# Reading a minibinder's interface with a SpoIIAA-like protein

The target is a SpoIIAA-like protein from Pontibacter. Its site combines a helical surface, where leucines lie among glutamates and arginines, with a neighboring strand.

Target sequence: MELYFQNSFVKLSYDKLLRLGKAEWRGRLHGAELREAYLLCHEMINRFSLIRWLADDRLMGSISPADLKWSLEVHVPRMAKSHLKRLARIPSQFEANREAIGVMINKGYTFDSPLELRDFENEKEAMQWLLEPARVSSAATSSF

The starting design is a helical minibinder of 94 residues: MDLKKYKKFLKALKKGRKIAYEELTDKEIVFFTLVVHAVEKSLFSGKPPDYALNVALQYESLYTPKVGKVIKKLLKEAGAYEKFKKIFEEADKQ

The two are predicted to dock like this:
Amino acid sequence: MELYFQNSFVKLSYDKLLRLGKAEWRGRLHGAELREAYLLCHEMINRFSLIRWLADDRLMGSISPADLKWSLEVHVPRMAKSHLKRLARIPSQFEANREAIGVMINKGYTFDSPLELRDFENEKEAMQWLLEPARVSSAATSSF
Amino acid sequence: MDLKKYKKFLKALKKGRKIAYEELTDKEIVFFTLVVHAVEKSLFSGKPPDYALNVALQYESLYTPKVGKVIKKLLKEAGAYEKFKKIFEEADKQ
């Protein structure tokens, strides 16, 4: 994993060979902090053509109604329309965060996107799933 | 680390983030965030003075005169403009 960006509330890292991004969140983010961090996620995904995402939300605090609204309008559609194929999440220990992220996930399912989303209790299990061989439809792989 | 200088920088950063959030495009906000973070590392975390210039060059495709103006204002308020003005000399030669 190579470091992309790190401050007091987020660490973003990636692996170009695995095409994997990792976001480790900590504390309460508000207003510009959350927007900036999510926009950096989108840029990292695009710049390195990432297909796998690990969101470590365990220490992530609450998300305000205004930030949730922005996330639903901008962040969720961009993630759903990105090159990502799998998003593994380790849910926050804080109920308010899990509720807000749950709303985002439900919005994500309204998009016609191949992106698969799953929750895990720990990074080991999340990584095992992210690194499984790509799921293939008979139509997509029958030409190999 | 000079805590008074750092607090002055954080005040300038808070103002600049508000302007960025209200006035900049998403790509301009990415450029703002990466470059201003690199400036912080050069001022307070031991990175060399040209570290922020190299980050700005790496992401030059995201640069606009508008985001340049926002960053310049932040740096002037933080008392750091003269150290980093070369970022804009190269970018503004376009």

All structures and outcomes here come from computation, not measurement. Each variant makes one substitution in the working design, meaning the best binder so far, and is compared with it. Only improvements are carried forward.

## The target's helical face

Valine 30 to aspartate changes a residue in binder helix 2 that rests against target Leu39 and Glu43. As I read the prediction, this is a large loss for binding. No reliable pose emerges, probably because a charge suits neither the greasy leucine nor the acidic glutamate.

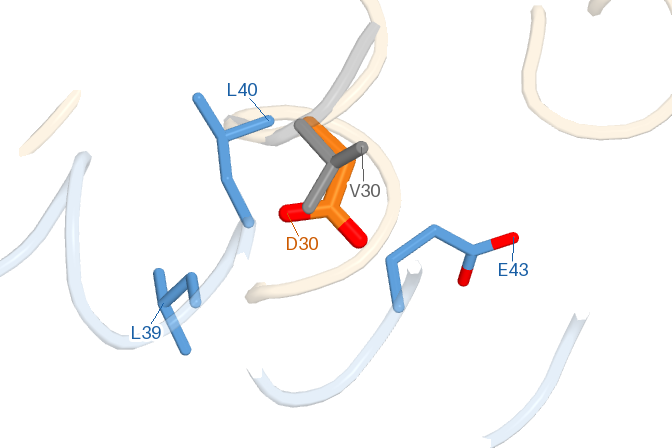
Valine 30 to aspartate is overlaid on the earlier design's pose, with the old side chain gray, the new one orange, and target Leu39, Leu40 and Glu43 blue. These views use one predicted model apiece and draw its polar contacts as dashes; some don't hold up in repeat predictions, and the text doesn't count them.

Leucine 62 to lysine alters a helix 3 residue that only grazes target Glu43. The variant is classed as strongly reducing predicted affinity. The binder cannot be placed with confidence. So faint a contact does not explain this, though the leucine may support the binder's own fold.

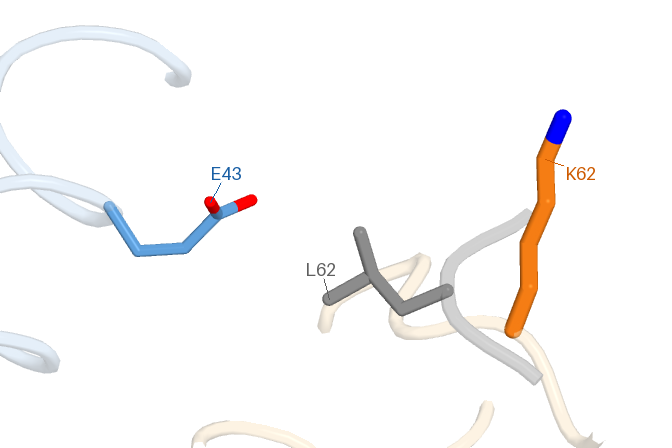
Leucine 62 to lysine is shown beside target Glu43.

Arginine 17 to tyrosine, in helix 1, replaces a side chain that lies against target Glu36 and forms a salt bridge with it. Relative to the working design, it is predicted to strongly disfavor complex formation. The pose becomes uncertain, plausibly because tyrosine cannot supply the positive charge.

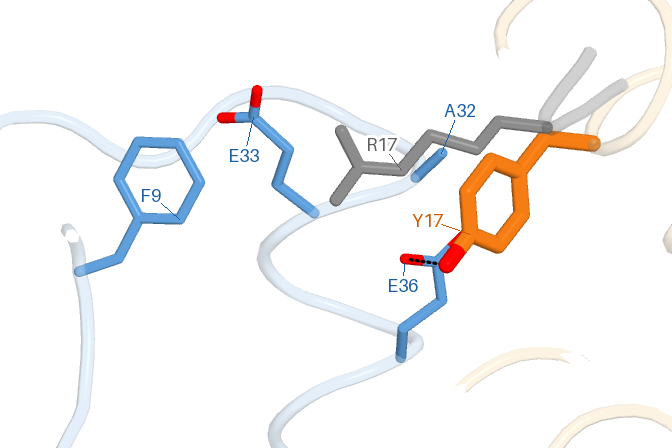
Arginine 17 to tyrosine is shown with target Phe9, Ala32, Glu33 and Glu36.

Serine 61 to aspartate changes a helix 3 residue with no lasting target contact. Basically, it pushes predicted binding upward, and Asp61 joins the working design. The aspartate forms a salt bridge with target Arg47, which apparently outweighs the loss of that arginine's hydrogen bond to the backbone of binder Gln58.

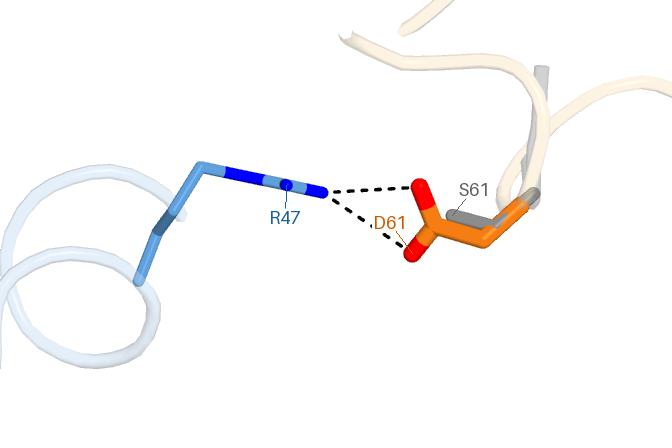
Serine 61 to aspartate is shown beside target Arg47.

Arginine 17 to tyrosine now comes with Asp61 in place, again replacing the salt-bridge partner of target Glu36. I see a large predicted loss for binding. There is no dependable pose, suggesting that the new charge pair cannot stand in for this one.

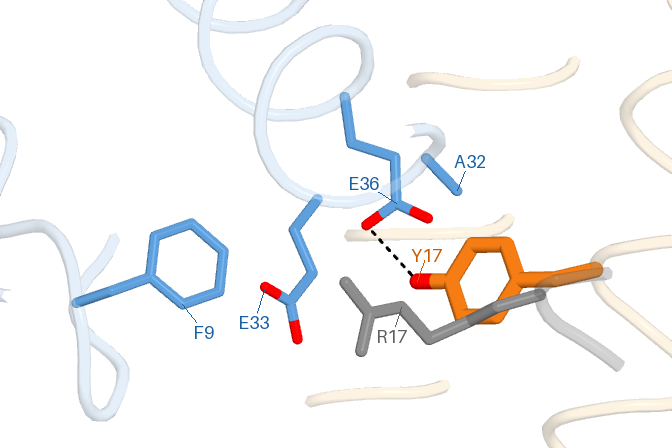
Arginine 17 to tyrosine appears among target Phe9, Ala32, Glu33 and Glu36.

## The strand, the leucines and a binder loop

Histidine 37 to asparagine, in helix 2, changes a residue that leans on target Phe5 and hydrogen-bonds to the backbone of target Gln6. The prediction classes it as strongly affinity-enhancing, and Asn37 is carried forward. Asparagine keeps both contacts, and binder Lys41 gains a hydrogen bond to the same backbone. The smaller side chain may let the helix settle better against the strand.

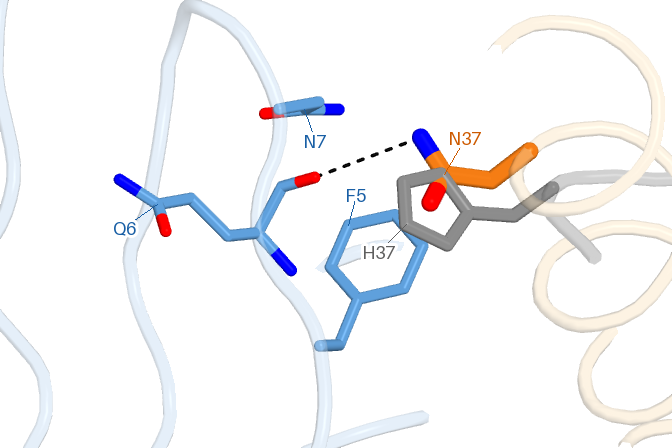
Histidine 37 to asparagine is shown with target Phe5, Gln6 and Asn7.

Valine 30 to tyrosine puts a ring where valine meets target Leu39, Leu40 and Glu43. Compared with the working design, it strongly disfavors the modelled complex. No convincing pose is found. Together with the aspartate result, this suggests a space suited to something small and nonpolar.

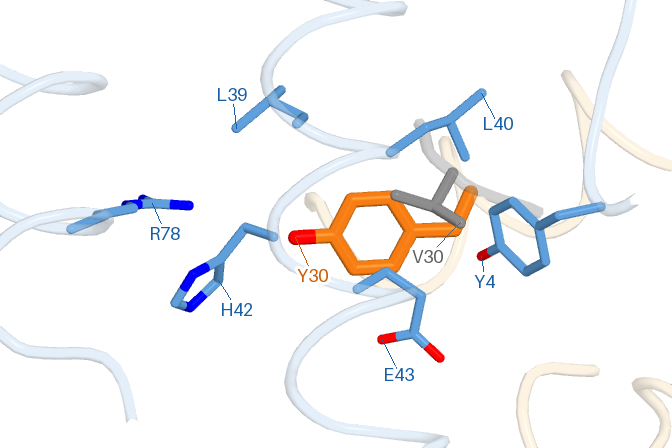
Valine 30 to tyrosine is shown with target residues including Leu39, Leu40 and Glu43.

Serine 45 to asparagine alters a binder loop residue with no consistent target contact. It leaves predicted binding about where it was, so serine stays. Asparagine finds no partner either, probably because the position lies outside the interface.

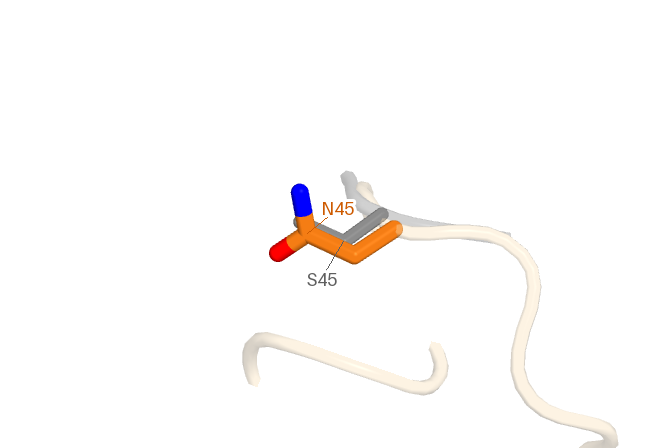
Serine 45 to asparagine is shown with no target residue near enough to draw.

Lysine 47 to leucine changes another binder loop residue lacking a steady partner. To my eye, this is a non-event for predicted binding, and lysine is retained. Leucine also stays clear of the target, so charge here seems to matter little.

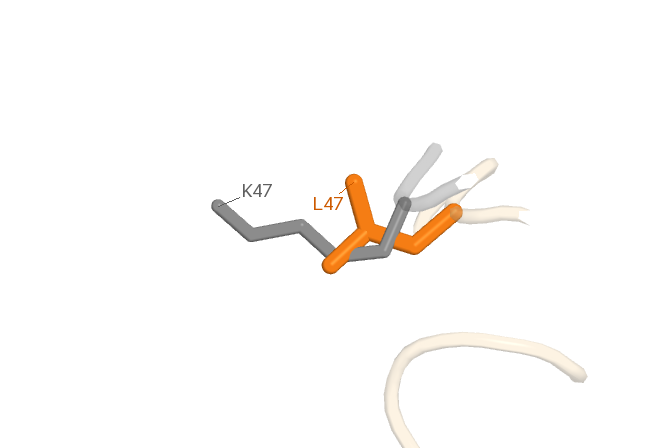
Lysine 47 to leucine is shown, with the target too distant to draw.

## The charge pairs

Aspartate 61 to glutamine replaces the salt-bridge partner of target Arg47. Its computed classification is strongly affinity-reducing. Glutamine only brushes the arginine, although the backbone of binder Gln58 regains its hydrogen bond there. Both serine and glutamine trail aspartate, which points to the negative charge.

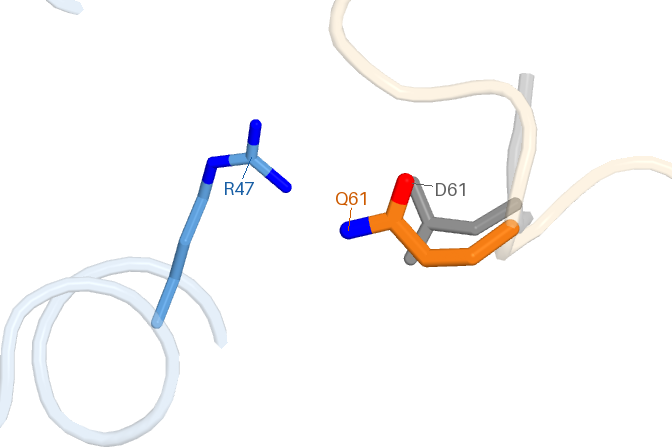
Aspartate 61 to glutamine is shown beside target Arg47.

Arginine 17 to isoleucine exchanges the charged partner of target Glu36 for a branched hydrocarbon. Relative to the working design, complex formation is predicted to be far less favorable. Isoleucine scarcely reaches target Ala32 and Glu36, and binder Asp26 loses its salt bridge to target Arg35. As with tyrosine, the missing positive charge is the likely cause.

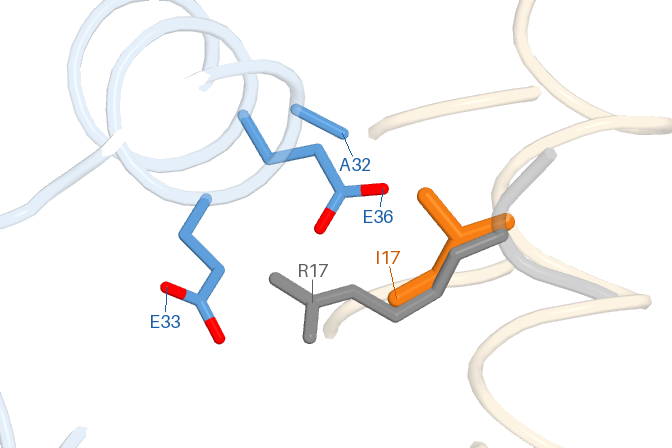
Arginine 17 to isoleucine is shown with target Ala32, Glu33 and Glu36.

## Binder helix 2 along the strand

Asparagine 37 to isoleucine changes the residue touching target Phe5 and bonding to the target's Gln6 backbone. It pushes predicted binding sharply downward. Isoleucine keeps the Phe5 contact but cannot make the hydrogen bond, which probably explains the drop. Elsewhere, binder Arg17 gains packing against target Glu36 and binder Tyr21 hydrogen-bonds to target Arg35, while binder Asp26 loses its bridge to that arginine.

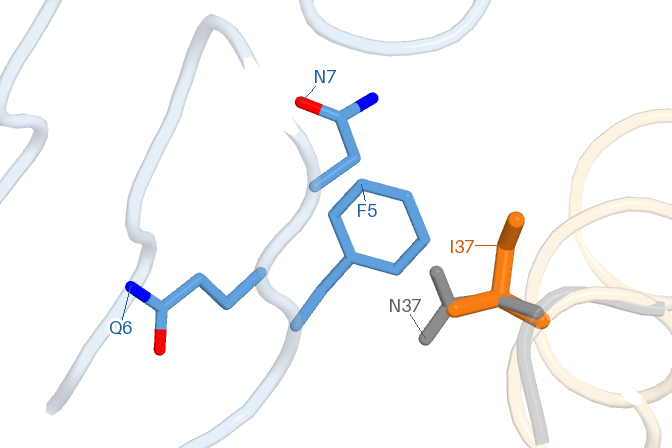
Asparagine 37 to isoleucine is shown with target Phe5, Gln6 and Asn7.

Leucine 34 to tyrosine alters a residue nestled against target Tyr4, Phe5 and Leu40. I read the prediction as a large loss for binding. Tyrosine keeps these neighbors and adds a hydrogen bond to Tyr4, while binder Arg17 gains packing against target Glu36. The contacts do not explain the result, a reminder that extra interactions need not mean a better fit.

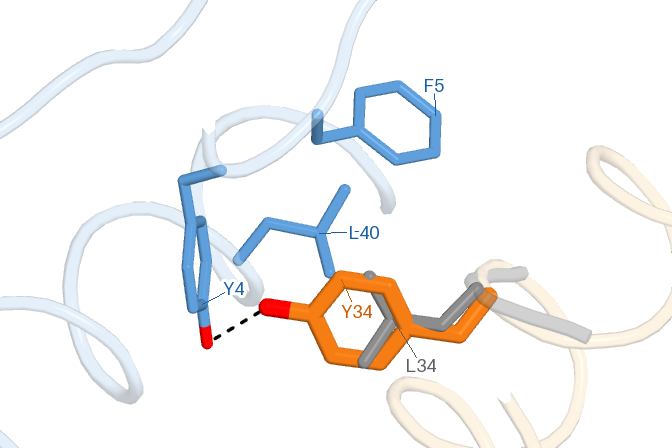
Leucine 34 to tyrosine is shown with target Tyr4, Phe5 and Leu40.

Asparagine 37 to methionine puts a flexible side chain where the amide meets target Phe5 and the Gln6 backbone. It is classed as greatly lowering predicted affinity. Methionine still touches Phe5, but neither it nor binder Lys41 bonds to Gln6. As with isoleucine, packing alone seems insufficient.

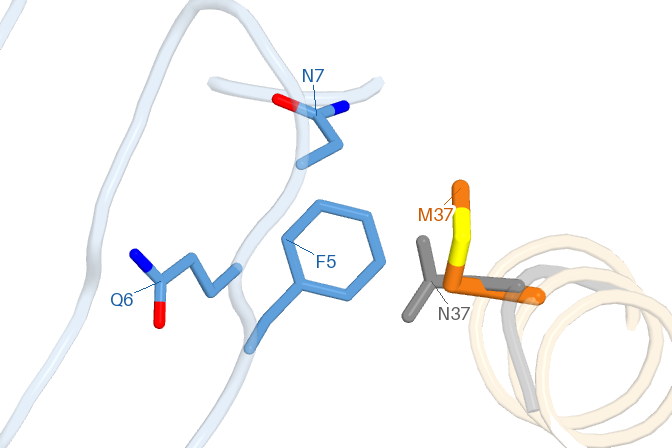
Asparagine 37 to methionine is shown with target Phe5, Gln6 and Asn7.

## The polar rim

Aspartate 26 to asparagine changes a helix 2 residue that forms salt bridges with target Arg35 and Arg78 and rests on target Leu39. Against the working design, it is expected to strongly disfavor the complex. Only the Leu39 contact survives. Since the two side chains are so alike in shape, charge is the likely difference.

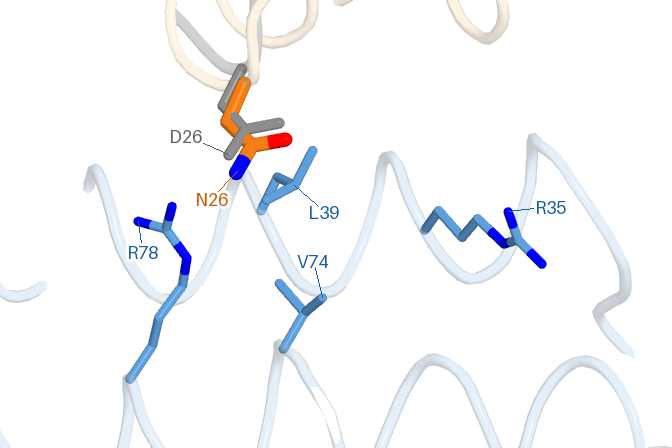
Aspartate 26 to asparagine is shown with target Arg35, Leu39, Val74 and Arg78.

Tyrosine 21 to histidine replaces a helix 1 ring lying against target Arg35. It moves predicted binding upward, and His21 enters the working design. Histidine sits against target Ala32 and Glu36 and hydrogen-bonds to the glutamate. That bond may be the benefit, which comes even though binder Asp26 loses its bridge to target Arg35.

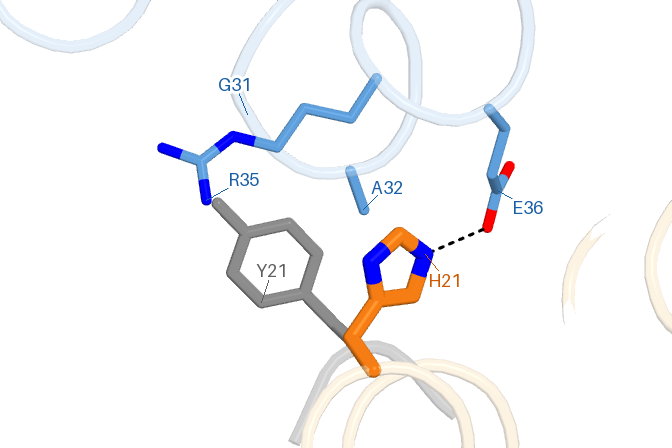
Tyrosine 21 to histidine is shown with target Gly31, Ala32, Arg35 and Glu36.

Arginine 17 to valine changes a side chain that now touches target Ala32 and Glu36 and pairs with the latter's charge. The way I see it, this is a large loss for modelled binding. The binder has no trustworthy placement. Like tyrosine and isoleucine, valine cannot form the salt bridge, and His21 apparently does not compensate.

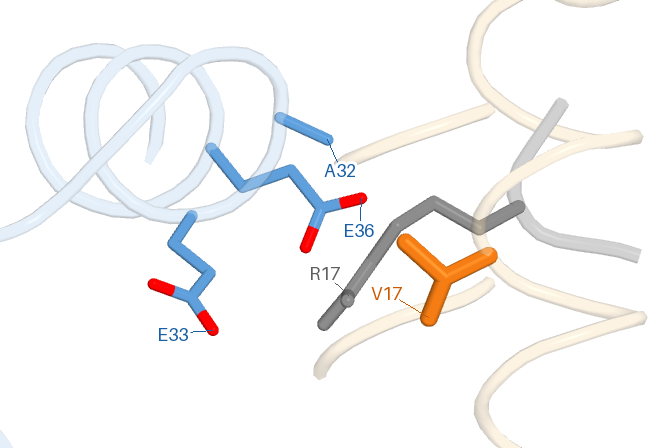
Arginine 17 to valine is shown with target Ala32, Glu33 and Glu36.

Lysine 41 to asparagine alters a helix 2 residue that hydrogen-bonds to the backbone of target Gln6. The predicted classification is affinity-neutral, so lysine stays. Asparagine makes no lasting contact, suggesting that the lysine's bond contributes little.

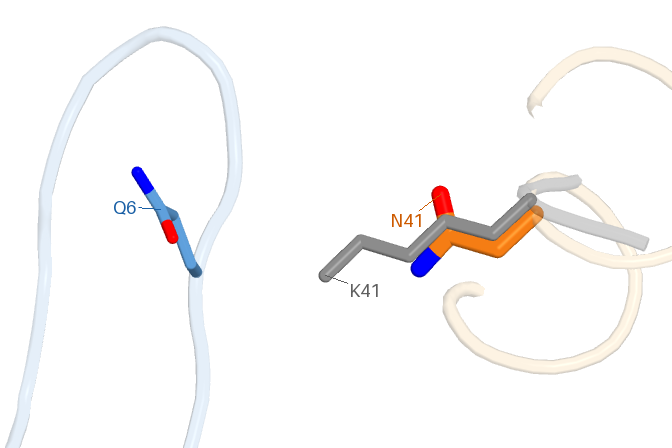
Lysine 41 to asparagine is shown beside target Gln6.

Lysine 27 to threonine changes a helix 2 residue that just skims target Glu43. Relative to the working design, predicted complex formation is about the same, and lysine is kept. Threonine has no steady partner, so the original contact is probably incidental.

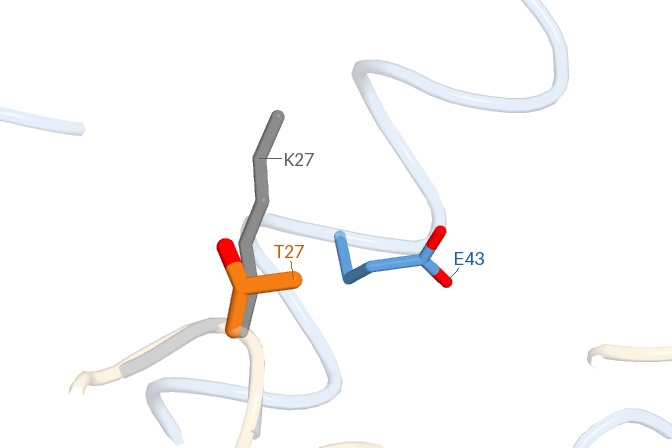
Lysine 27 to threonine is shown beside target Glu43.

## The whole interface

The best design carries serine 61 to aspartate, histidine 37 to asparagine and tyrosine 21 to histidine. It ranks far above the start, with a confidently predicted interface.

Final sequence: MDLKKYKKFLKALKKGRKIAHEELTDKEIVFFTLVVNAVEKSLFSGKPPDYALNVALQYEDLYTPKVGKVIKKLLKEAGAYEKFKKIFEEADKQ

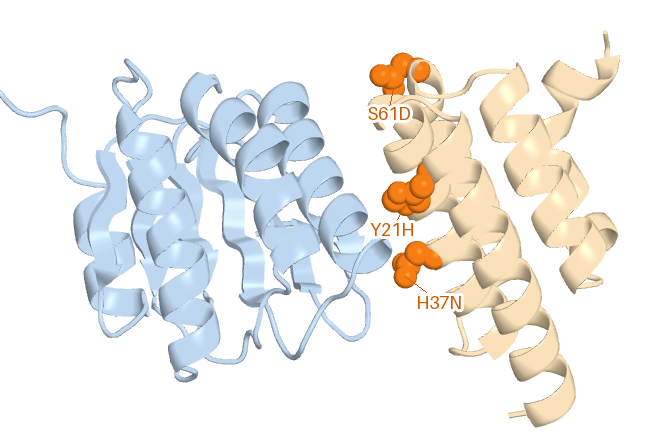
The final complex is shown with the target pale blue, the binder pale orange and side chains that differ from the start as orange spheres.

The predictions favor a closely fitted center on binder helix 2, where Ile29, Val30, Thr33 and Leu34 together cover target Tyr4, Phe5, Leu39 and Leu40. Position 30 does best small and nonpolar, and position 34 prefers leucine to tyrosine, while positions 29 and 33 are untested. At position 37, the preference is a compact polar side chain that can bond to the target's Gln6 backbone.

Around that center, the predictions favor complementary charges: binder Arg17 for target Glu36, binder Asp26 for target Arg78, and binder Asp61 for target Arg47. Histidine at binder position 21 adds a hydrogen bond to Glu36. Binder positions 27, 41, 45 and 47 tolerate the substitutions tried. The changes to avoid in the binder, by these predictions, are neutralizing position 17, 26 or 61, putting aspartate at 30 or lysine at 62, placing tyrosine at 30 or 34, and making 37 nonpolar.